The starting design is a nanobody (VHH) against an MPN domain-containing protein from Erythrobacteraceae, and it has no well-defined way of sitting on that target. All structures and binding effects here are computed rather than measured, so they may be mistaken.

Target sequence: MTGISIPDGLLLAMRDMHTERMVAIFADTHGRMLAHELVAEGDHTGLRLSLRQIFTKALSRDARRMVLAHNHPSGSAEPSDSDIASTRRLNQFAASLGIALEDHLIIGKDAITSMRARKFIV

Starting nanobody: QVQLVESGGGLVQAGGSLRLSCAASGYTSSIFIRGWFRQAPGKEREGVAAMMSDGSAALYADSVKGRFTISRDKGKNTVYLQMDSLKPEDTATYYCAALYETGPDDLEFQWGQGTQVTVSS

The two are predicted to dock like this:
Amino acid sequence: MTGISIPDGLLLAMRDMHTERMVAIFADTHGRMLAHELVAEGDHTGLRLSLRQIFTKALSRDARRMVLAHNHPSGSAEPSDSDIASTRRLNQFAASLGIALEDHLIIGKDAITSMRARKFIV
Amino acid sequence: QVQLVESGGGLVQAGGSLRLSCAASGYTSSIFIRGWFRQAPGKEREGVAAMMSDGSAALYADSVKGRFTISRDKGKNTVYLQMDSLKPEDTATYYCAALYETGPDDLEFQWGQGTQVTVSS
Repeated sequence: MTGISIPDGLLLAMRDMHTERMVAIFADTHGRMLAHELVAEGDHTGLRLSLRQIFTKALSRDARRMVLAHNHPSGSAEPSDSDIASTRRLNQFAASLGIALEDHLIIGKDAITSMRARKFIV
Repeated sequence: QVQLVESGGGLVQAGGSLRLSCAASGYTSSIFIRGWFRQAPGKEREGVAAMMSDGSAALYADSVKGRFTISRDKGKNTVYLQMDSLKPEDTATYYCAALYETGPDDLEFQWGQGTQVTVSS
């Protein structure tokens, strides 16, 4: 899915969470993970993504690559229209800053969807 | 709305220095990232340096680390790119950029018009 090393336990832990959460995985130019951080958490009204928080963390880590991952407590691995729109917007701004958004992974019960493989990110 | 104006470009010998300036006007309090990009003839535009508008962190392209420094002035309305130990491969049009908020979760990216830097061998 990506050239970034993602801890196996991270994706499994996210699958079992009861609320929608988004984690950013930051990496260097070689794909070595520098950090992973919670960047959004859903409430009864939905998941709210802070681009300011994401880029603040990315610059603080000297990140050159990142992967987003979030779970759907429903078990669906299908991205919403909102997921797609916000991912494309993040990708545009990240590219402008020289940070590669390698993928956005949607973690469902029985599947993980790669937005890059599905061509939602170019 | 934000407007950006670059200045400070010019012709310099290899090994020399230049200081680029980028003045911002308009809704400057909403800017949270300032950056510098460059584009050489026949090449794609590439990022050079970026910083948080509060000065808390900065990012540099590997090709300029240790030679270039991004900084800001009082009030955060002007950012600078100090370019030392210049090389012919640094020849490019340099653009400043700002990422700013236009509303809740709404961001815009604004570019300046560019300033030419030419480094002769």

Residues are numbered sequentially along each chain, not by an antibody scheme. Each mutant is made from the running best, initially the starting design.

F32Q replaces an aromatic ring in the binder's CDR1 with a polar amide. Without a settled pose, Phe32 has no contacts we can assign. Computationally, this mutant binds less favorably than the running best. It remains unplaced, so we can only suspect that the ring offers useful packing surface.

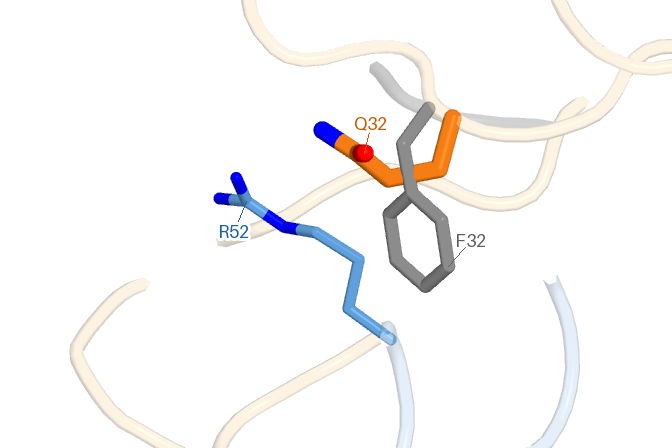
F32Q near target Arg52, with the old side chain in gray, the new one in orange and the target in blue. In every panel, a dashed line is a polar contact in that particular model; some don't hold up in repeat predictions, and the text doesn't count them.

E101R reverses a charge in CDR3, where the partners of Glu101 are also unknown. According to the structural model, the mutation decreases binding. No clear pose emerges, although the result may mean that a positive charge is unwelcome here.

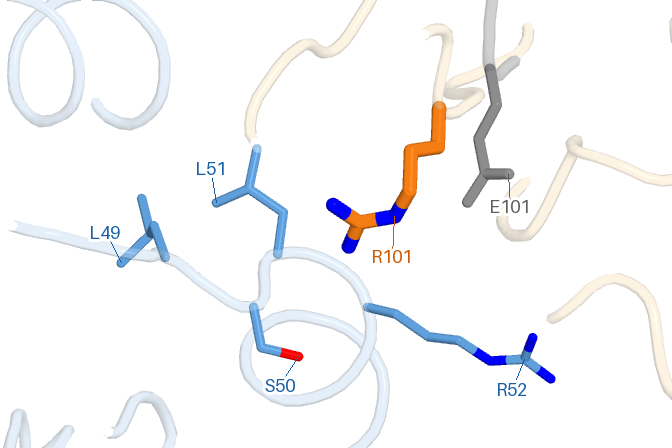
E101R with target Leu49, Ser50, Leu51 and Arg52.

M52T shortens a CDR2 side chain, while E101Y trades the CDR3 acid for an aromatic ring. In silico, affinity declines relative to the running best. Neither the old nor the new residues can be placed, and we cannot divide the loss between the two mutations.

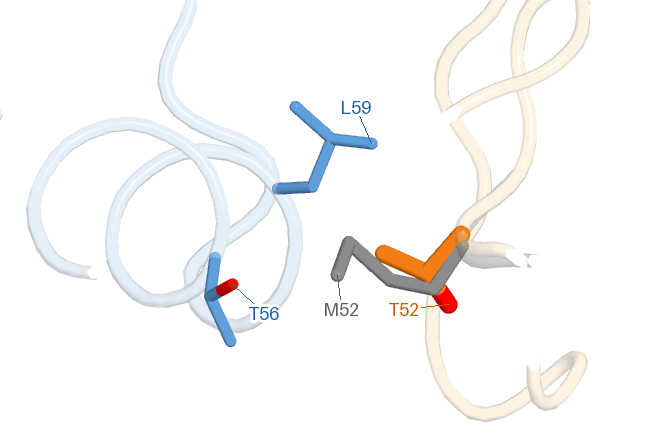
M52T with target Thr56 and Leu59.

F32R puts a long, positively charged side chain in place of the CDR1 ring. In this binder, it is predicted to reduce binding. The pose is still uncertain, but arginine, like glutamine, gives up a nonpolar ring.

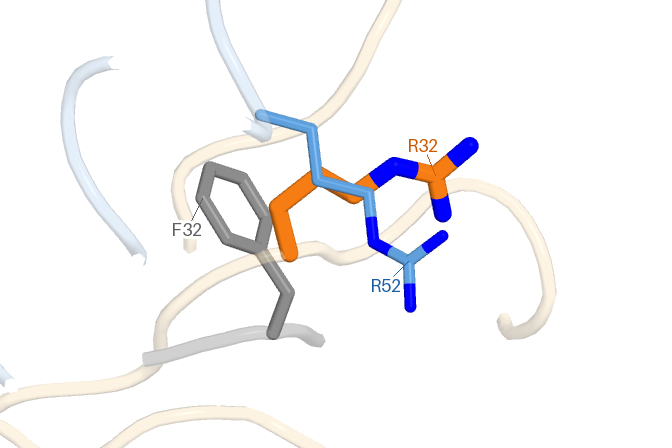
F32R beside target Arg52.

L99Q exchanges a CDR3 leucine, with no assignable partner, for a polar residue of similar size. The predicted verdict is a loss. There are no reliable contacts to explain it, though reduced hydrophobicity is a plausible cause.

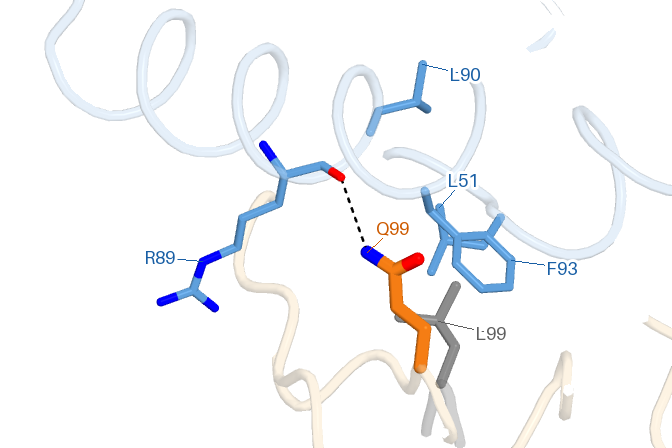
L99Q, with the old binder laid onto the new pose, near target Leu51, Arg89, Leu90 and Phe93.

F32Y keeps the CDR1 ring and adds a hydroxyl. Following this mutation, the target is expected to be bound less well, and again no pose settles. All three replacements are more polar than phenylalanine, which suggests that the position prefers a nonpolar side chain. The starting design remains the running best.

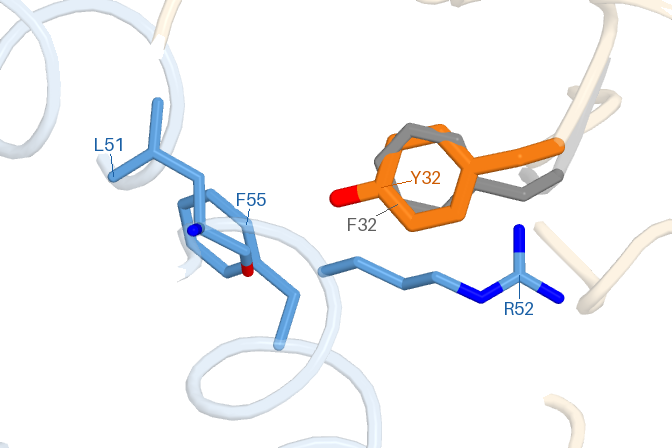
F32Y with target Leu51, Arg52 and Phe55.

F109W enlarges an aromatic residue in CDR3, where Phe109 has no defined contacts. Computationally, the binder carrying it compares favorably with the running best, and the mutation is carried forward. A pose now emerges, with Trp109 lying against the target's helical residues Phe93, Ser96 and Leu97 and hydrogen bonding to Ser96. The indole offers both a broad nonpolar face and an NH donor, and probably anchors the loop.

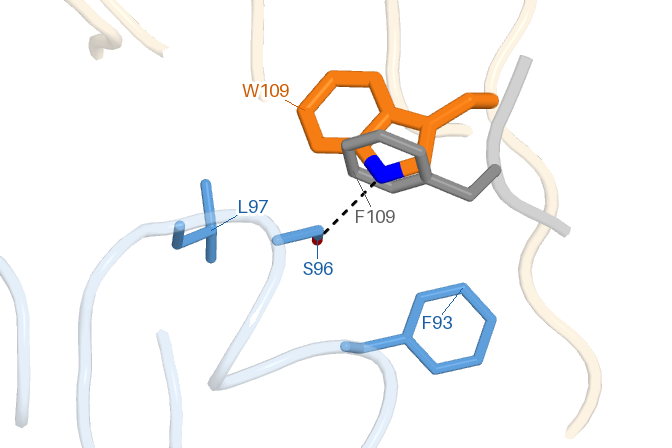
F109W with target Phe93, Ser96 and Leu97.

D105E lengthens a CDR3 acid by one methylene. Asp105 forms a salt bridge with target Arg48 and a backbone hydrogen bond with target Arg89. The model leaves binding about the same, so the running best keeps aspartate. Glu105 only grazes target Leu49, Leu51, Ser86 and Arg89, and the contacts do not explain why losing both bonds costs so little.

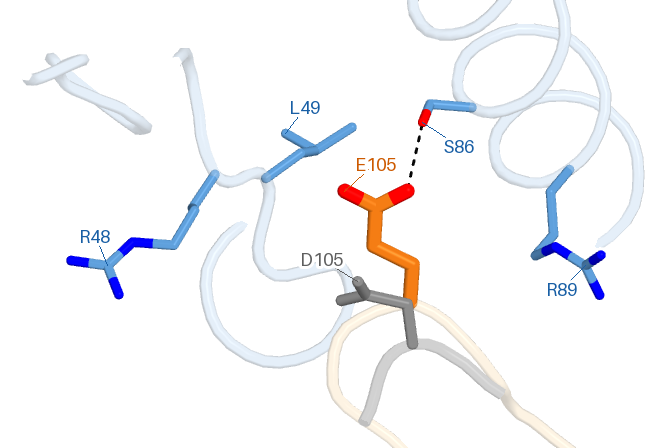
D105E with target Arg48, Leu49, Ser86 and Arg89.

I33Y and L107W introduce larger rings in CDR1 and CDR3. Ile33 rests on target Leu97, and Leu107 on target Leu51 and Phe93. In silico, affinity falls far below that of the running best. The binder loses its defined pose, perhaps because one or both rings are too bulky to fit against these helices.

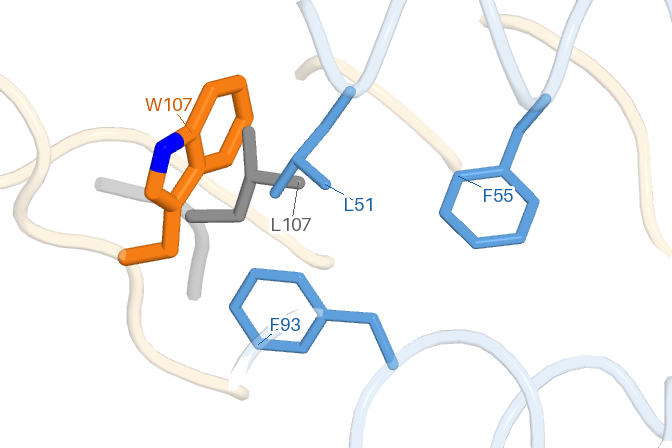
L107W with target Leu51, Phe55 and Phe93.

W109N substitutes a small amide for the indole that contacts target Phe93, Ser96 and Leu97. In this binder, the mutation reduces predicted binding. The pose becomes uncertain. Asparagine can still donate a hydrogen bond, so the missing nonpolar surface is the likelier problem.

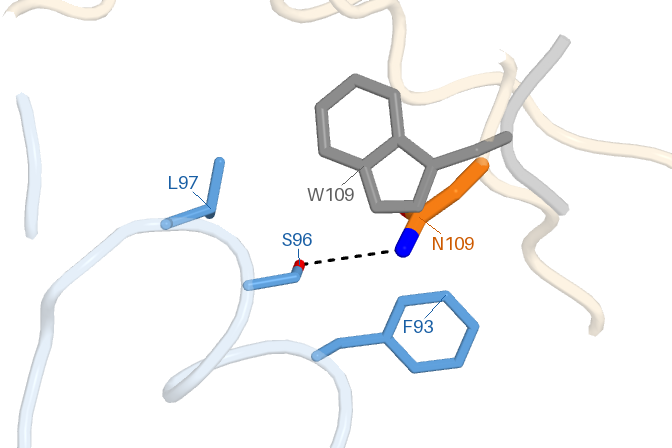
W109N with target Phe93, Ser96 and Leu97.

A57I and L59E both alter CDR2. Binder Ala57 touches target Leu59, while the binder's own Leu59 lies against target Asp62, Arg64 and Ile99. The computed verdict is a large loss, and no reliable pose remains. Glutamate may sacrifice packing and be repelled by target Asp62, or isoleucine may crowd its site; this mutant cannot distinguish the two.

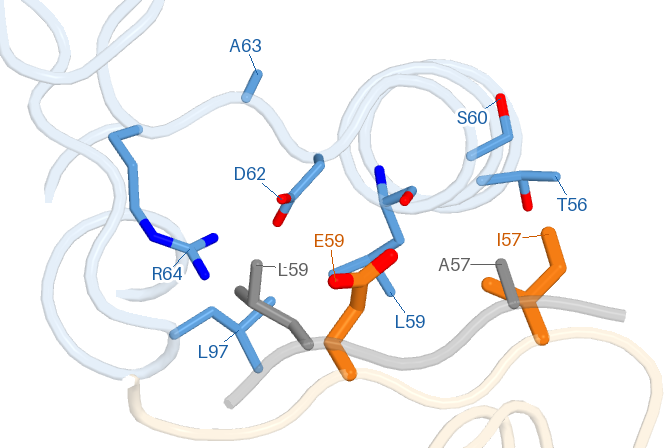
L59E and A57I with target residues including Leu59, Asp62 and Arg64.

W109H places a smaller, polar ring where tryptophan meets target Phe93, Ser96 and Leu97. With this mutation, the target is expected to be bound more weakly than by the running best, and the pose is again unresolved. Phenylalanine, asparagine and histidine all fall short here, suggesting that the full size of the indole matters. Trp109 stays.

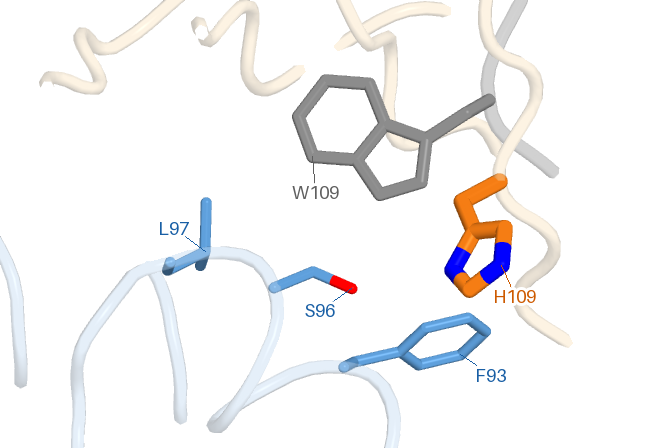
W109H with target Phe93, Ser96 and Leu97.

E101D and L107D put two aspartates into CDR3. Glu101 forms a salt bridge with target Arg52, and Leu107 contacts target Leu51 and Phe93. Computationally, the mutant binds comparably to the running best, and it is not adopted. Asp101 keeps the salt bridge, while Asp107 retains only the Leu51 contact. Binder Phe32 and Ile33 now reach target Leu51 and Phe55 respectively, which may compensate.

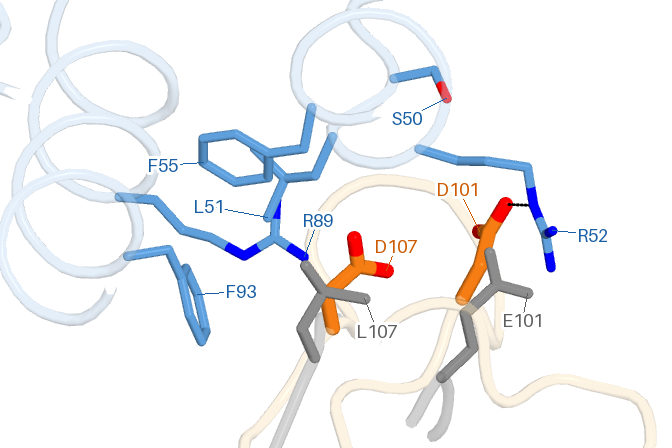
L107D and E101D with target residues including Leu51, Arg52 and Phe93.

M52L replaces a flexible CDR2 methionine that sits against target Thr56 and Leu59. According to the structural model, it increases binding, and this mutant becomes the running best. Leu52 keeps the same partners. Elsewhere, binder Glu101 gains packing against target Arg52 and binder Leu107 against target Phe55, while binder Ala57 eases away from target Leu59. The branched side chain may seat the whole binder more snugly.

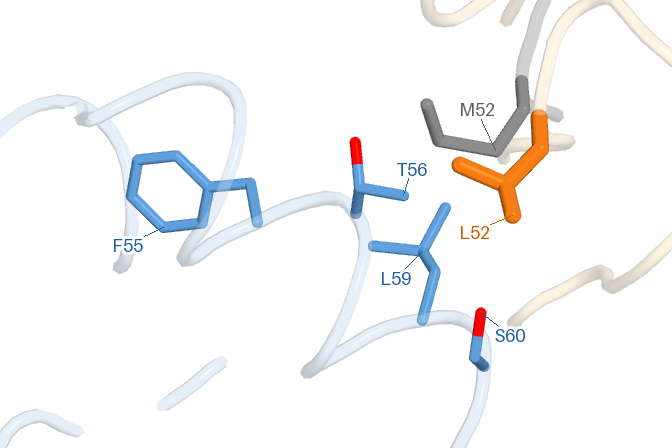
M52L with target Phe55, Thr56, Leu59 and Ser60.

G103S adds a small side chain at a CDR3 position that makes no consistent contact with the target. In silico, affinity improves over the running best, and the mutation is kept. Ser103 has no lasting contact either, but binder Leu107 gains packing against target Arg52 and a backbone hydrogen bond with target Arg89. Serine is less flexible than glycine, so it may help indirectly by shaping the loop.

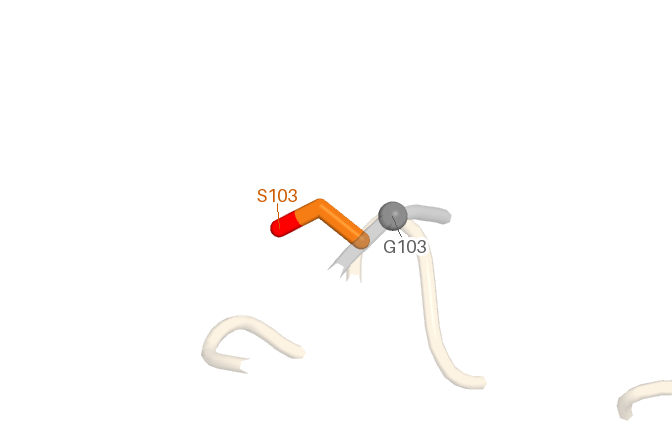
G103S, with no target residue close enough to be drawn.

D105E and L107V lengthen one CDR3 side chain and shorten another. By now Asp105 only brushes target Leu49 and Leu51, whereas Leu107 contacts target Leu51, Arg52, Phe55 and Phe93 and has the backbone hydrogen bond with Arg89. In this binder, the pair boosts predicted binding, and both are carried forward. Glu105 lies against target Arg48 and forms a salt bridge with it. Val107 keeps Leu51, Phe93 and the hydrogen bond, and binder Glu108 gains a salt bridge with target Arg89. Since D105E alone was neutral earlier, any benefit from it may depend on valine or on the intervening mutations.

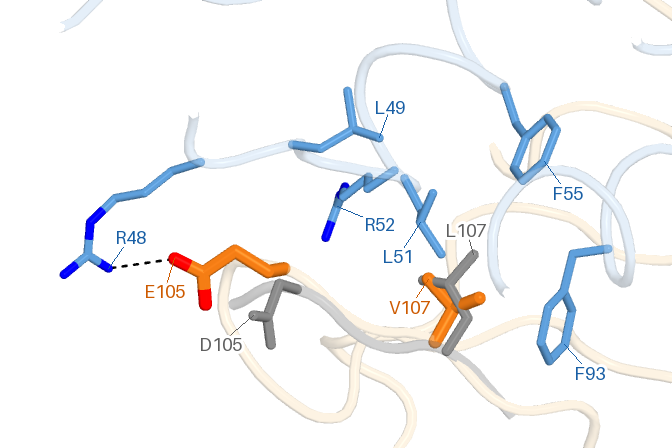
L107V and D105E with target residues including Arg48, Leu51 and Phe93.

A57V and D106T introduce branched side chains in CDR2 and CDR3. Ala57 lightly touches target Leu59 and Ser60, and Asp106 forms a salt bridge with target Arg89. The predicted verdict is a large loss. Val57 finds no steady partner, Thr106 merely grazes Arg89, and binder Leu59 loses contact with target Ile99. The broken salt bridge is a likely cause, but a disturbed CDR2 could also contribute.

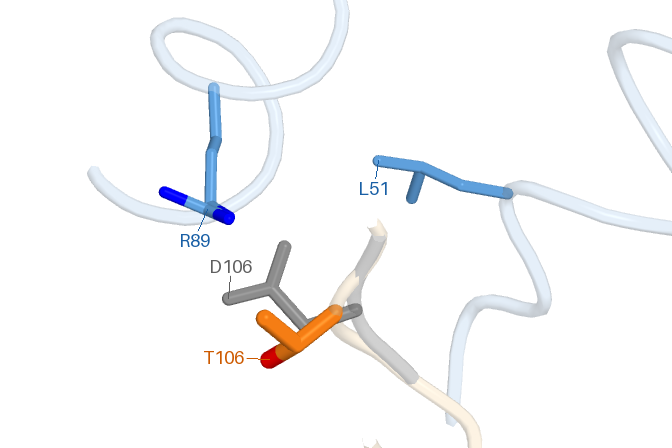
D106T with target Leu51 and Arg89.

L99N puts a polar amide in place of the CDR3 leucine resting on target Phe93. Following this mutation, the target is expected to be bound far less well than by the running best. Asn99 still touches Phe93, but binder Phe37 leaves target Ser96, Glu105 loses its salt bridge and Val107 its hydrogen bond. New contacts from binder Phe32, Ala57 and Lys65 to target Phe93, Leu59 and Asp62, respectively, apparently cannot compensate. Taken with L99Q, this suggests that a nonpolar residue here holds the surrounding interface in place.

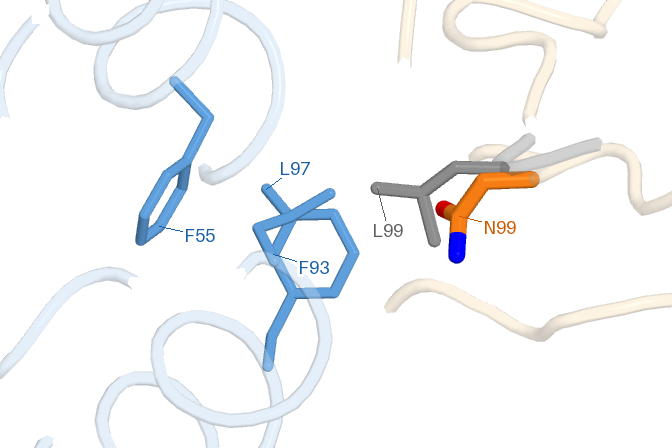
L99N with target Phe55, Phe93 and Leu97.

The best design overall carries M52L, G103S, D105E, L107V and F109W. It is predicted to bind far better than the starting design, with a confidently modelled interface.

Final nanobody: QVQLVESGGGLVQAGGSLRLSCAASGYTSSIFIRGWFRQAPGKEREGVAAMLSDGSAALYADSVKGRFTISRDKGKNTVYLQMDSLKPEDTATYYCAALYETSPEDVEWQWGQGTQVTVSS

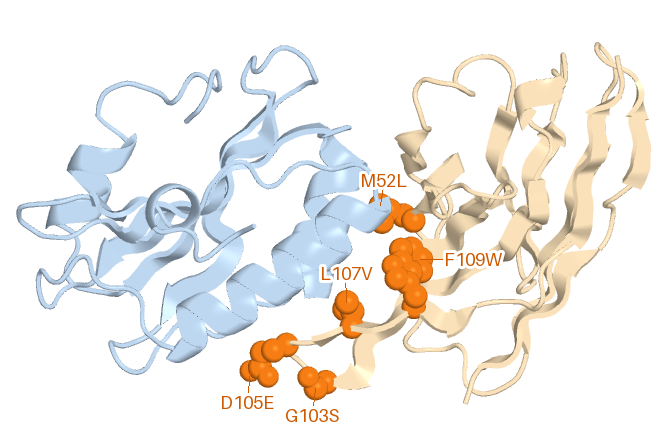
The whole final complex, with the target in pale blue, the binder in pale orange and the side chains that differ from the start as orange spheres.

Against this target, the predictions favor a binder that covers the nonpolar faces of the helices and offers acids to the nearby arginines. CDR3 does much of the packing, with a large indole at 109 against target Phe93, Ser96 and Leu97, leucine at 99 against target Phe93, and a compact residue such as valine at 107 against target Leu51 and Phe93. In CDR2, leucine at 52 suits target Thr56 and Leu59, and binder Leu59 covers target Arg64 and Ile99. In CDR1, Phe32 lies against target Arg52, and Ile33 against target Leu59 and Leu97.

The favored design pairs binder Glu101 with target Arg52, Glu105 with target Arg48, Asp106 and Glu108 with target Arg89, and framework Asp62 with target Arg64. Serine at binder position 103 seems to help without a steady contact of its own.

The predictions argue against more polar residues at binder positions 32 and 99, smaller ones at 109 and a positive charge at 101. With less certainty about each position, because these mutations came in pairs, they also disfavor bulky rings at 33 and 107, larger side chains at 57, an acid at 59 and removal of the acid at 106.